Changing an antibody against a Rhodococcus DUF3263 protein

The target is a DUF3263 domain-containing protein from Rhodococcus: MNATELSILEMEKRYYQYASSKEEAIRNELSLSPIRYYQKLASIIDNPEVIAAEPVLTGRLRRIRDRASERRCHRPRSA

The starting antibody Fv, numbered sequentially along each chain: VH: DVQLKQSGPGLVQPSQSLSITCTVSGFSLSSRVIHWVRQSPGKGLEWLGVIALMGTTYYNAAFISRLTISKDNSKSQVFFKMNSLQANDTGIYYCGRSYEPPIMAYWGQGTSVTVSS VL: DIQMTQTTSSLSASLGDRVTISCRASQDVKNELNWYQQKPDGTVKLLIYYASELFSGVPSRFSGSGSGTDYSLTISNLEQEDIATYFCQQADSSPETFGGGTKLEIK

Structure prediction before any mutation:
Amino acid sequence: MNATELSILEMEKRYYQYASSKEEAIRNELSLSPIRYYQKLASIIDNPEVIAAEPVLTGRLRRIRDRASERRCHRPRSA
Amino acid sequence: DVQLKQSGPGLVQPSQSLSITCTVSGFSLSSRVIHWVRQSPGKGLEWLGVIALMGTTYYNAAFISRLTISKDNSKSQVFFKMNSLQANDTGIYYCGRSYEPPIMAYWGQGTSVTVSS
Amino acid sequence: DIQMTQTTSSLSASLGDRVTISCRASQDVKNELNWYQQKPDGTVKLLIYYASELFSGVPSRFSGSGSGTDYSLTISNLEQEDIATYFCQQADSSPETFGGGTKLEIK
């Protein structure tokens, strides 16, 4: 597990009341754009080494991704 | 304004332990990753390990049996301890602050370590 | 571990020259490639990250290029302050390994 994976997983364990607060923390603490952060996260949660180390967290994140993907296939863009 | 200042002994006897303190300013340790790297005549630059935002550590497998990294966020200090030093551990040891997590954007001044044979 | 190779260990050039320093990885590092400058006094600075991104405050005469396993650092309009050793580092897989360095001297 590399430093990027470690840091993103640590940030996913934090609670943020607002999405904008999380995005600000991503920019300020990791120096990543939110787009780049979530691109990396999508790859991380499918990595077998990461799944083995964090089965509950990756399970939750994979379910969230799968629900979002299903919604895009069957619904217009949300307002 | 970002600074990493290192302390620690320069001369160490074989089989003894090395301790280095990296004191940081201009940022919070709760918001930045800290890496440790060394430079030796025989092996050049080697990545030793990392301590992340919440204190999770990851070590180079070659050093994991004798290396401990820890930190105290309230004191702005990162602690490096390596046990059982030998002559080939002679080199310059650096702490560094990340920009993106894998990138050492700001380096400490280095701690020169000589292990007498 | 990913091996990083800088074939040229030493390079001499004249002021104003354009120089290119090469770095090769033993496997694809997906542009997770950094370049560092180490001055003779031991001071180390980040120059380039993610293969081609110029770090803040670094002069625009520095540029990075490459992909896959082959990467390069280019210094245009060489200046006296560029006397240093240049290291590449892959950041794709732990341990984040470094190249052996290329020492740049001014003729």

Every structure and every effect on binding here comes from a computer prediction, with nothing measured.

Q: What happens on changing VH leucine 53 to alanine and methionine 54 to leucine?

A: The result is a predicted loss, and the variant cannot be placed reliably on the target. In the starting design, both CDR-H2 residues hydrogen bond through their backbones to target Glu10, and Met54 also rests against it. New side chains might unsettle this loop, but neither change can be singled out.

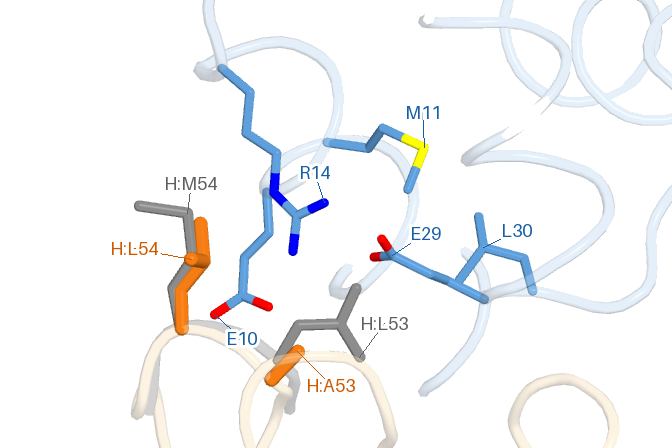
VH Leu53 to alanine and Met54 to leucine on the earlier pose near target Glu10, with old side chains gray, new ones orange and the target blue. The close-ups each come from a single predicted structure, whose polar contacts are dashed; the text counts only contacts that most of the models share.

Q: What about VH serine 30 to alanine, alanine 52 to isoleucine, leucine 53 to tyrosine and threonine 56 to aspartate?

A: This variant is expected to be a weaker binder, and its pose is uncertain. In the incumbent, still the starting design, Ser30 bonds to target Arg14, Ala52 lies against target Leu6, and Leu53 and Thr56 bond to target Glu10. Aspartate may repel that glutamate, and the larger residues may crowd the loop.

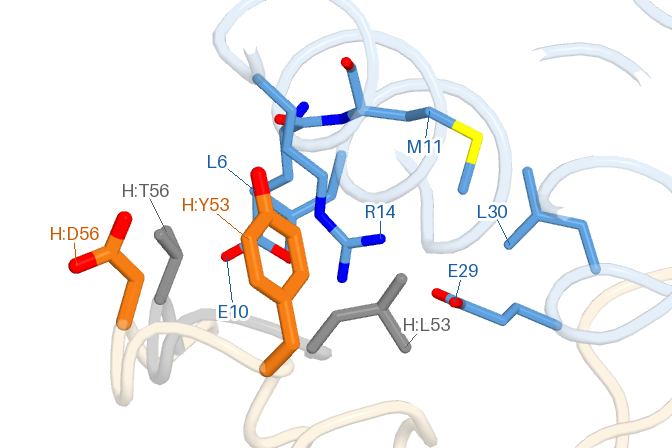
VH Leu53 to tyrosine and Thr56 to aspartate, laid onto the earlier pose near target Leu6 and Glu10.

Q: How does the design take VH arginine 32 to glutamine, histidine 35 to tyrosine, glutamate 100 to arginine and proline 101 to lysine?

A: The modelled interface deteriorates, leaving no dependable pose. In CDR-H3, Glu100 forms a salt bridge with target Arg36, which arginine would probably repel. Pro101 nestles among target Ala3, Thr4, Ser7 and Leu30, an uncharged patch that seems ill suited to lysine.

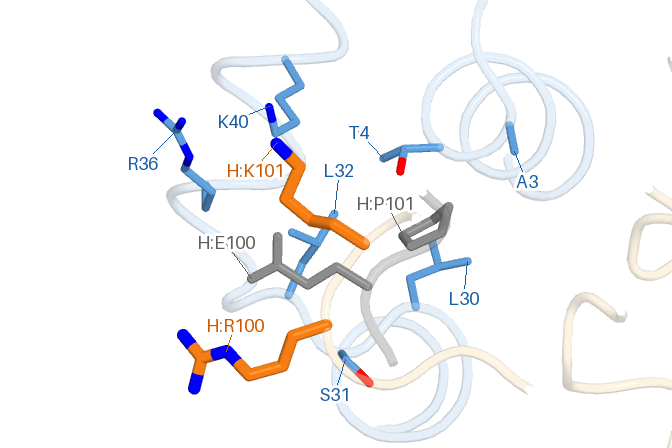
VH Pro101 to lysine and Glu100 to arginine, with target Ala3, Thr4, Leu30 and Arg36.

Q: What follows from VH serine 31 to threonine and proline 102 to serine?

A: A large predicted gain makes this the incumbent. Pro102 only grazes target Ala3 and Thr4, whereas serine brings a hydroxyl and a free backbone NH and hydrogen bonds to both the side chain and backbone of Thr4. That is the likeliest explanation, since VH Thr31 simply keeps the contact with target Glu29, though the changes are not tested apart.

Elsewhere, VH Val50 now meets target Ala3, and VH Leu53 reaches target Glu29 and Leu30. Hydrogen bonds from VH Ser30 and Tyr58 drop out.

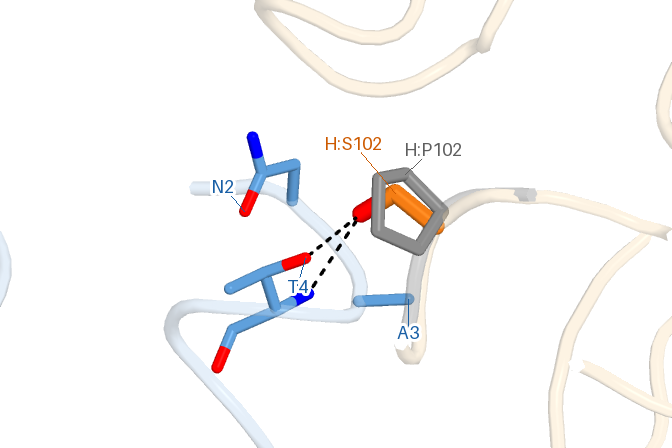
VH Pro102 to serine beside target Asn2, Ala3 and Thr4.

Q: What do VH arginine 32 to methionine and leucine 53 to glycine do alongside VL tyrosine 50 to glutamate and serine 93 to phenylalanine?

A: Predicted binding is about level, so the incumbent stays. VH Met32 gives up hydrogen bonds to the backbone of target Asn28 and Glu29. VH Gly53 loses leucine's side-chain contacts but keeps the backbone bond to target Glu10. Perhaps in compensation, VL Glu50 forms a salt bridge with target Arg36, and VL Phe93 leans on target Met1.

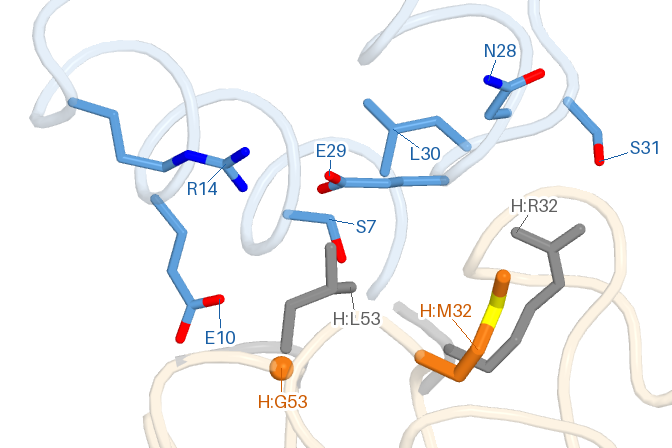
VH Arg32 to methionine and Leu53 to glycine, with target Glu10, Asn28, Glu29 and Leu30.

Q: And VH threonine 31 to tyrosine with proline 101 to methionine?

A: The predicted loss is large, with no settled pose. Thr31 sits against target Glu29, and Pro101 fits between target Thr4 and Leu30. Methionine is nonpolar too, but may lack the compact, rigid shape this spot needs. The bulky tyrosine could also contribute.

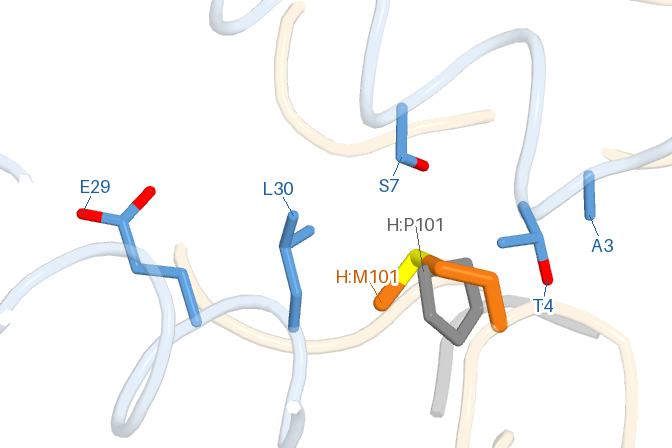
VH Pro101 to methionine among target Ala3, Thr4, Ser7 and Leu30.

Q: How does the design fare with VH arginine 32 to lysine, methionine 54 to glutamate, tyrosine 58 to lysine and glutamate 100 to glutamine?

A: The modelled interface improves, and all four changes are carried forward. Glu54 keeps methionine's contacts with target Glu10 and adds a salt bridge to target Arg14. Gln100 trades the salt bridge with target Arg36 for a hydrogen bond to the backbone of target Ser31. Lys32 preserves the bonds to target Asn28 and Glu29, while Lys58 and VL Ser94 are left only brushing target Met1. The new polar contacts plausibly outweigh those lost, though the credit cannot be divided.

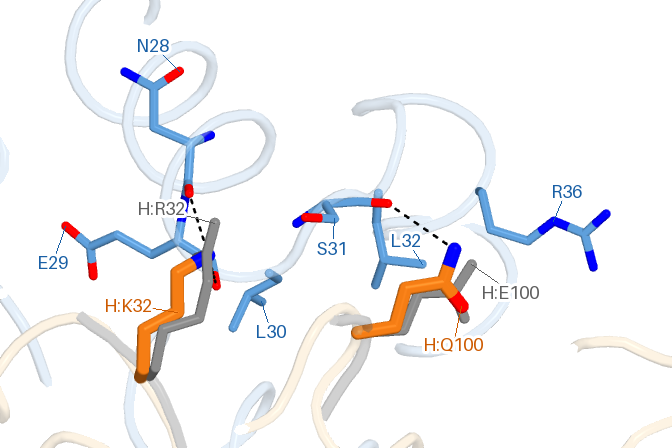
VH Glu100 to glutamine and Arg32 to lysine, with target Asn28, Glu29, Ser31 and Arg36.

Q: What comes of VH threonine 31 to lysine and glutamine 100 to phenylalanine?

A: This is expected to be a much weaker binder. Phenylalanine's ring cannot make glutamine's hydrogen bond to target Ser31, and it loses touch with target Leu32. VH Lys31 lies against target Glu29 without forming a salt bridge, and VH Lys32 loses its bond to that residue. This edge of the site seems to favor well-placed hydrogen bonds over nonpolar bulk.

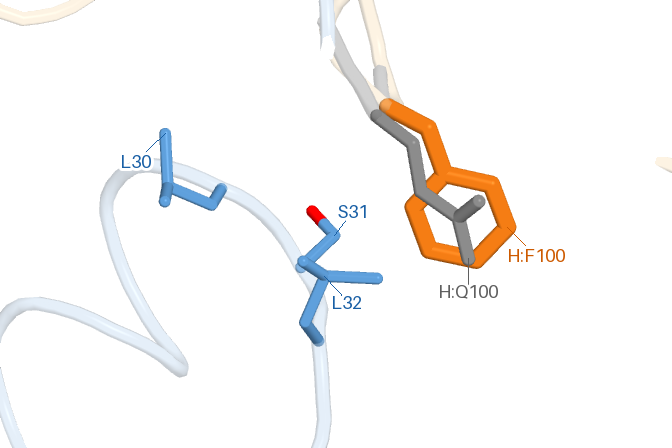
VH Gln100 to phenylalanine beside target Leu30, Ser31 and Leu32.

Q: What about VH valine 33 to phenylalanine, leucine 53 to isoleucine and serine 102 to lysine, plus VL alanine 91 to serine?

A: The modelled interface deteriorates sharply, and the antibody's placement becomes unreliable. Lysine removes the hydroxyl at VH position 102, where serine bonds to target Thr4. Phenylalanine may also be too large where VH Val33 skims target Ser7.

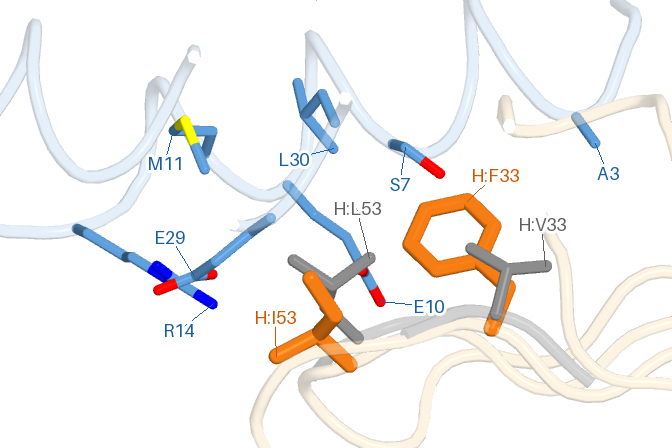
VH Leu53 to isoleucine and Val33 to phenylalanine, laid onto the earlier pose near target Ser7, Glu10 and Leu30.

Q: What is the effect of VH glutamate 54 to aspartate and glycine 55 to serine, with VL tyrosine 50 to phenylalanine and serine 94 to alanine?

A: Together they give a predicted loss. The shorter VH Asp54 makes no salt bridge to target Arg14, and VH positions 53 through 56 all lose their backbone bonds to target Glu10. Glycine may allow a turn that aims those backbone NH groups at the carboxylate. VL Phe50 gains contact with target Arg36, while VL Ala94 stays peripheral.

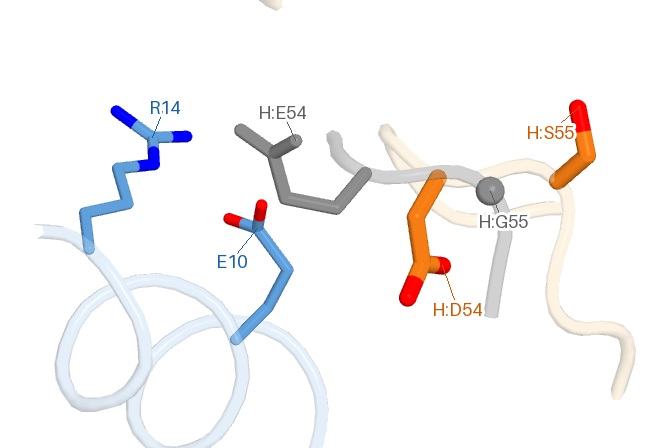
VH Glu54 to aspartate and Gly55 to serine, with target Glu10 and Arg14.

Q: How about VH tyrosine 99 to isoleucine, proline 101 to asparagine and serine 102 to leucine, with VL serine 94 to aspartate?

A: A much weaker binder is expected, with no trustworthy pose. Three CDR-H3 anchors change at once: Tyr99 on target Ser31, Pro101 in its niche and Ser102 on target Thr4. Losing the ring shapes or the serine hydroxyl could each matter.

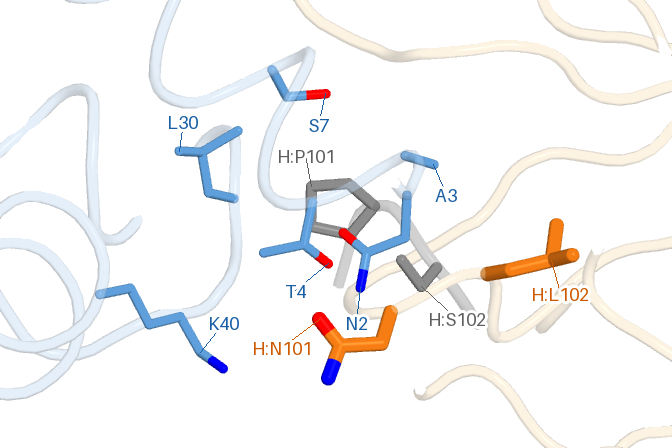
VH Pro101 to asparagine and Ser102 to leucine, laid onto the earlier pose near target Ala3, Thr4 and Leu30.

Q: What happens with VH glycine 55 to tyrosine and tyrosine 99 to proline?

A: There is a large predicted loss, and the pose is unresolved. Both original residues bond through their backbones, Gly55 to target Glu10 and Tyr99 to target Ser31. Tyrosine may distort the glycine turn, while proline has no backbone NH to donate.

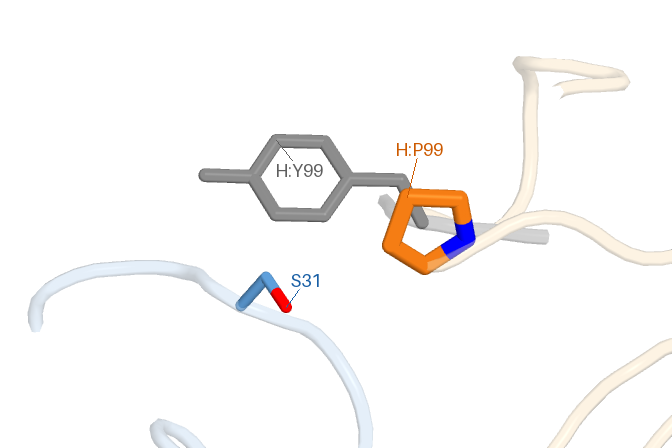
VH Tyr99 to proline beside target Ser31.

Q: And VH threonine 31 to alanine with proline 101 to leucine?

A: The modelled interface deteriorates greatly, with no clear placement. Alanine offers target Glu29 less surface, and leucine may overfill proline's niche. Position 101 again fares poorly, this time paired with a small residue at 31, which casts more suspicion on the loss of proline.

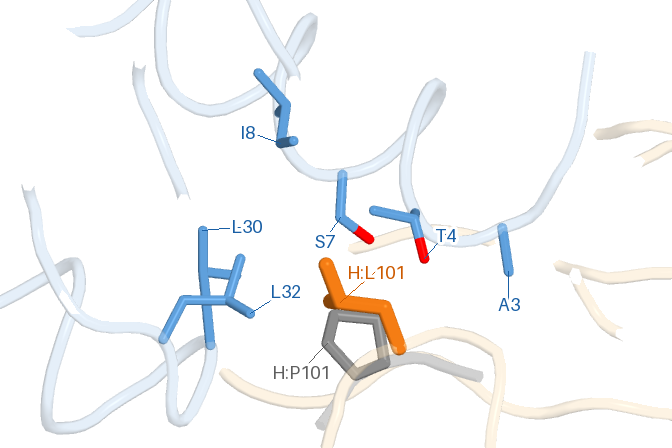
VH Pro101 to leucine among target Thr4, Ser7, Ile8 and Leu30.

Q: What do VH threonine 56 to asparagine and VL glutamate 96 to threonine bring?

A: They bring a predicted loss. VH Asn56 reproduces threonine's contacts with target Leu6 and Glu10, although neighboring Gly55 loses its bond to Glu10. VL Thr96 is probably too short to make glutamate's hydrogen bond to the backbone of target Ala3. Either missing bond could account for the decline.

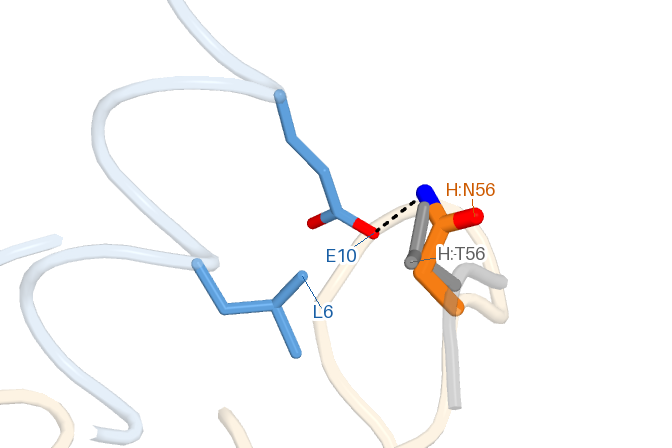
VH Thr56 to asparagine beside target Leu6 and Glu10.

Q: What about VH leucine 53 to tyrosine and VL aspartate 92 to glycine?

A: The variant is expected to bind far more weakly. VL Gly92 keeps the backbone bond to target Asn2. VH Tyr53 makes new hydrogen bonds to the backbone of target Ser7 and Met11, but leaves target Glu29 and Leu30, and both it and VH Gly55 lose their backbone bonds to target Glu10. The ring seems to win its contacts at the expense of the loop's grip.

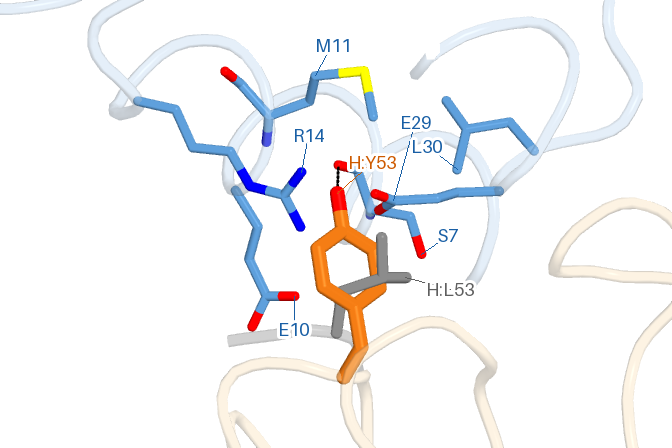
VH Leu53 to tyrosine, with target Ser7, Glu10, Met11 and Arg14.

Q: How do VH valine 50 to leucine and proline 101 to histidine fare?

A: The predicted loss is steep, and no reliable pose emerges. Val50 and Pro101 both sit against target Ala3, so enlarging them may push the target's helix away.

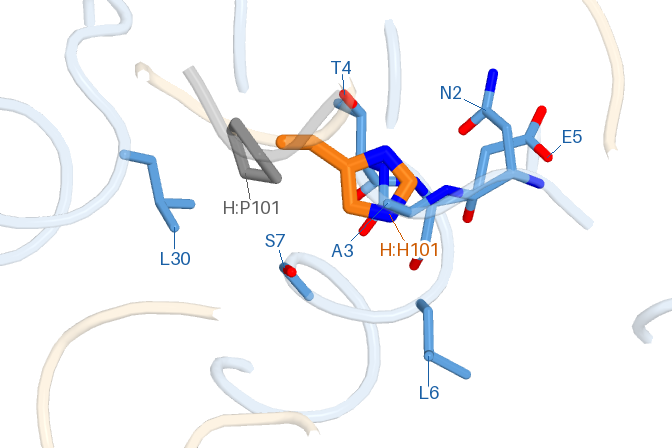
VH Pro101 to histidine, laid onto the earlier pose near target Ala3, Thr4, Ser7 and Leu30.

Q: What follows from VH serine 30 to tyrosine, alanine 52 to proline and tyrosine 99 to leucine, with VL alanine 91 to proline?

A: The modelled interface deteriorates badly, and the pose is in doubt. The incumbent has backbone bonds from VH Ser30 to target Arg14, VH Tyr99 to target Ser31 and VL Ala91 to target Asn2. Two new prolines could bend the loops out of register, though no single cause can be identified.

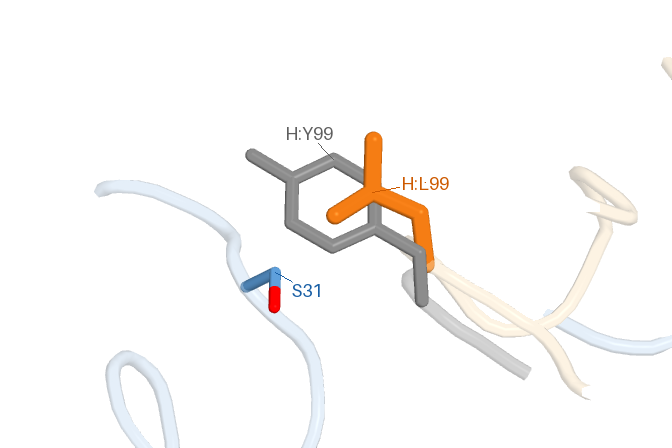
VH Tyr99 to leucine beside target Ser31.

The best design is the incumbent, which carries VH Thr31, Lys32, Glu54, Lys58, Gln100 and Ser102 with VL unchanged. Its modelled interface is confident and shows a large predicted gain over the start.

Its sequence is: VH: DVQLKQSGPGLVQPSQSLSITCTVSGFSLSTKVIHWVRQSPGKGLEWLGVIALEGTTKYNAAFISRLTISKDNSKSQVFFKMNSLQANDTGIYYCGRSYQPSIMAYWGQGTSVTVSS VL: DIQMTQTTSSLSASLGDRVTISCRASQDVKNELNWYQQKPDGTVKLLIYYASELFSGVPSRFSGSGSGTDYSLTISNLEQEDIATYFCQQADSSPETFGGGTKLEIK

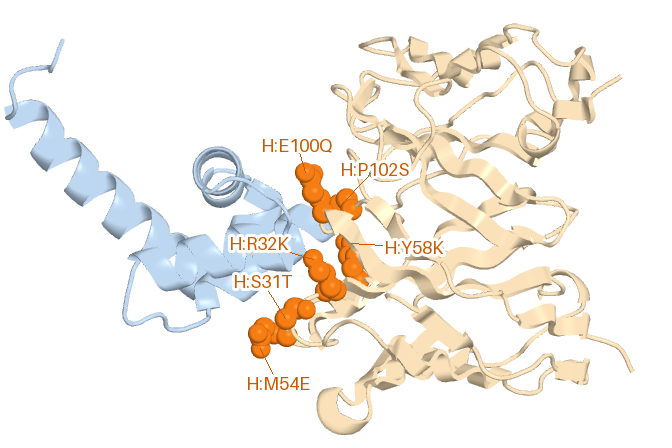
The whole final complex, with the target pale blue, the binder pale orange and side chains that differ from the start as orange spheres.

The predictions favor a CDR-H2 loop that cups target Glu10 with the backbone of VH positions 53 to 56. That goes with leucine at 53, a glutamate at 54 long enough to reach target Arg14, glycine at 55 and a small polar residue at 56. In CDR-H3 they favor Tyr99 and a hydrogen-bonding Gln100 at target Ser31, compact Pro101 between target Thr4 and Leu30, and a small hydroxyl at 102 for Thr4. Around this core, VH Lys32 bonds to the backbone of target Asn28 and Glu29, VL Glu32 pairs with target Lys40, and VL Ala91, Asp92 and Glu96 hold target Asn2 and Ala3.

The predictions argue against replacing VH Pro101, Tyr99 or Gly55, putting aromatic rings at VH 53 or 100, and shortening the glutamates at VH 54 and VL 96. Because the changes always come in groups, each of these preferences remains an inference.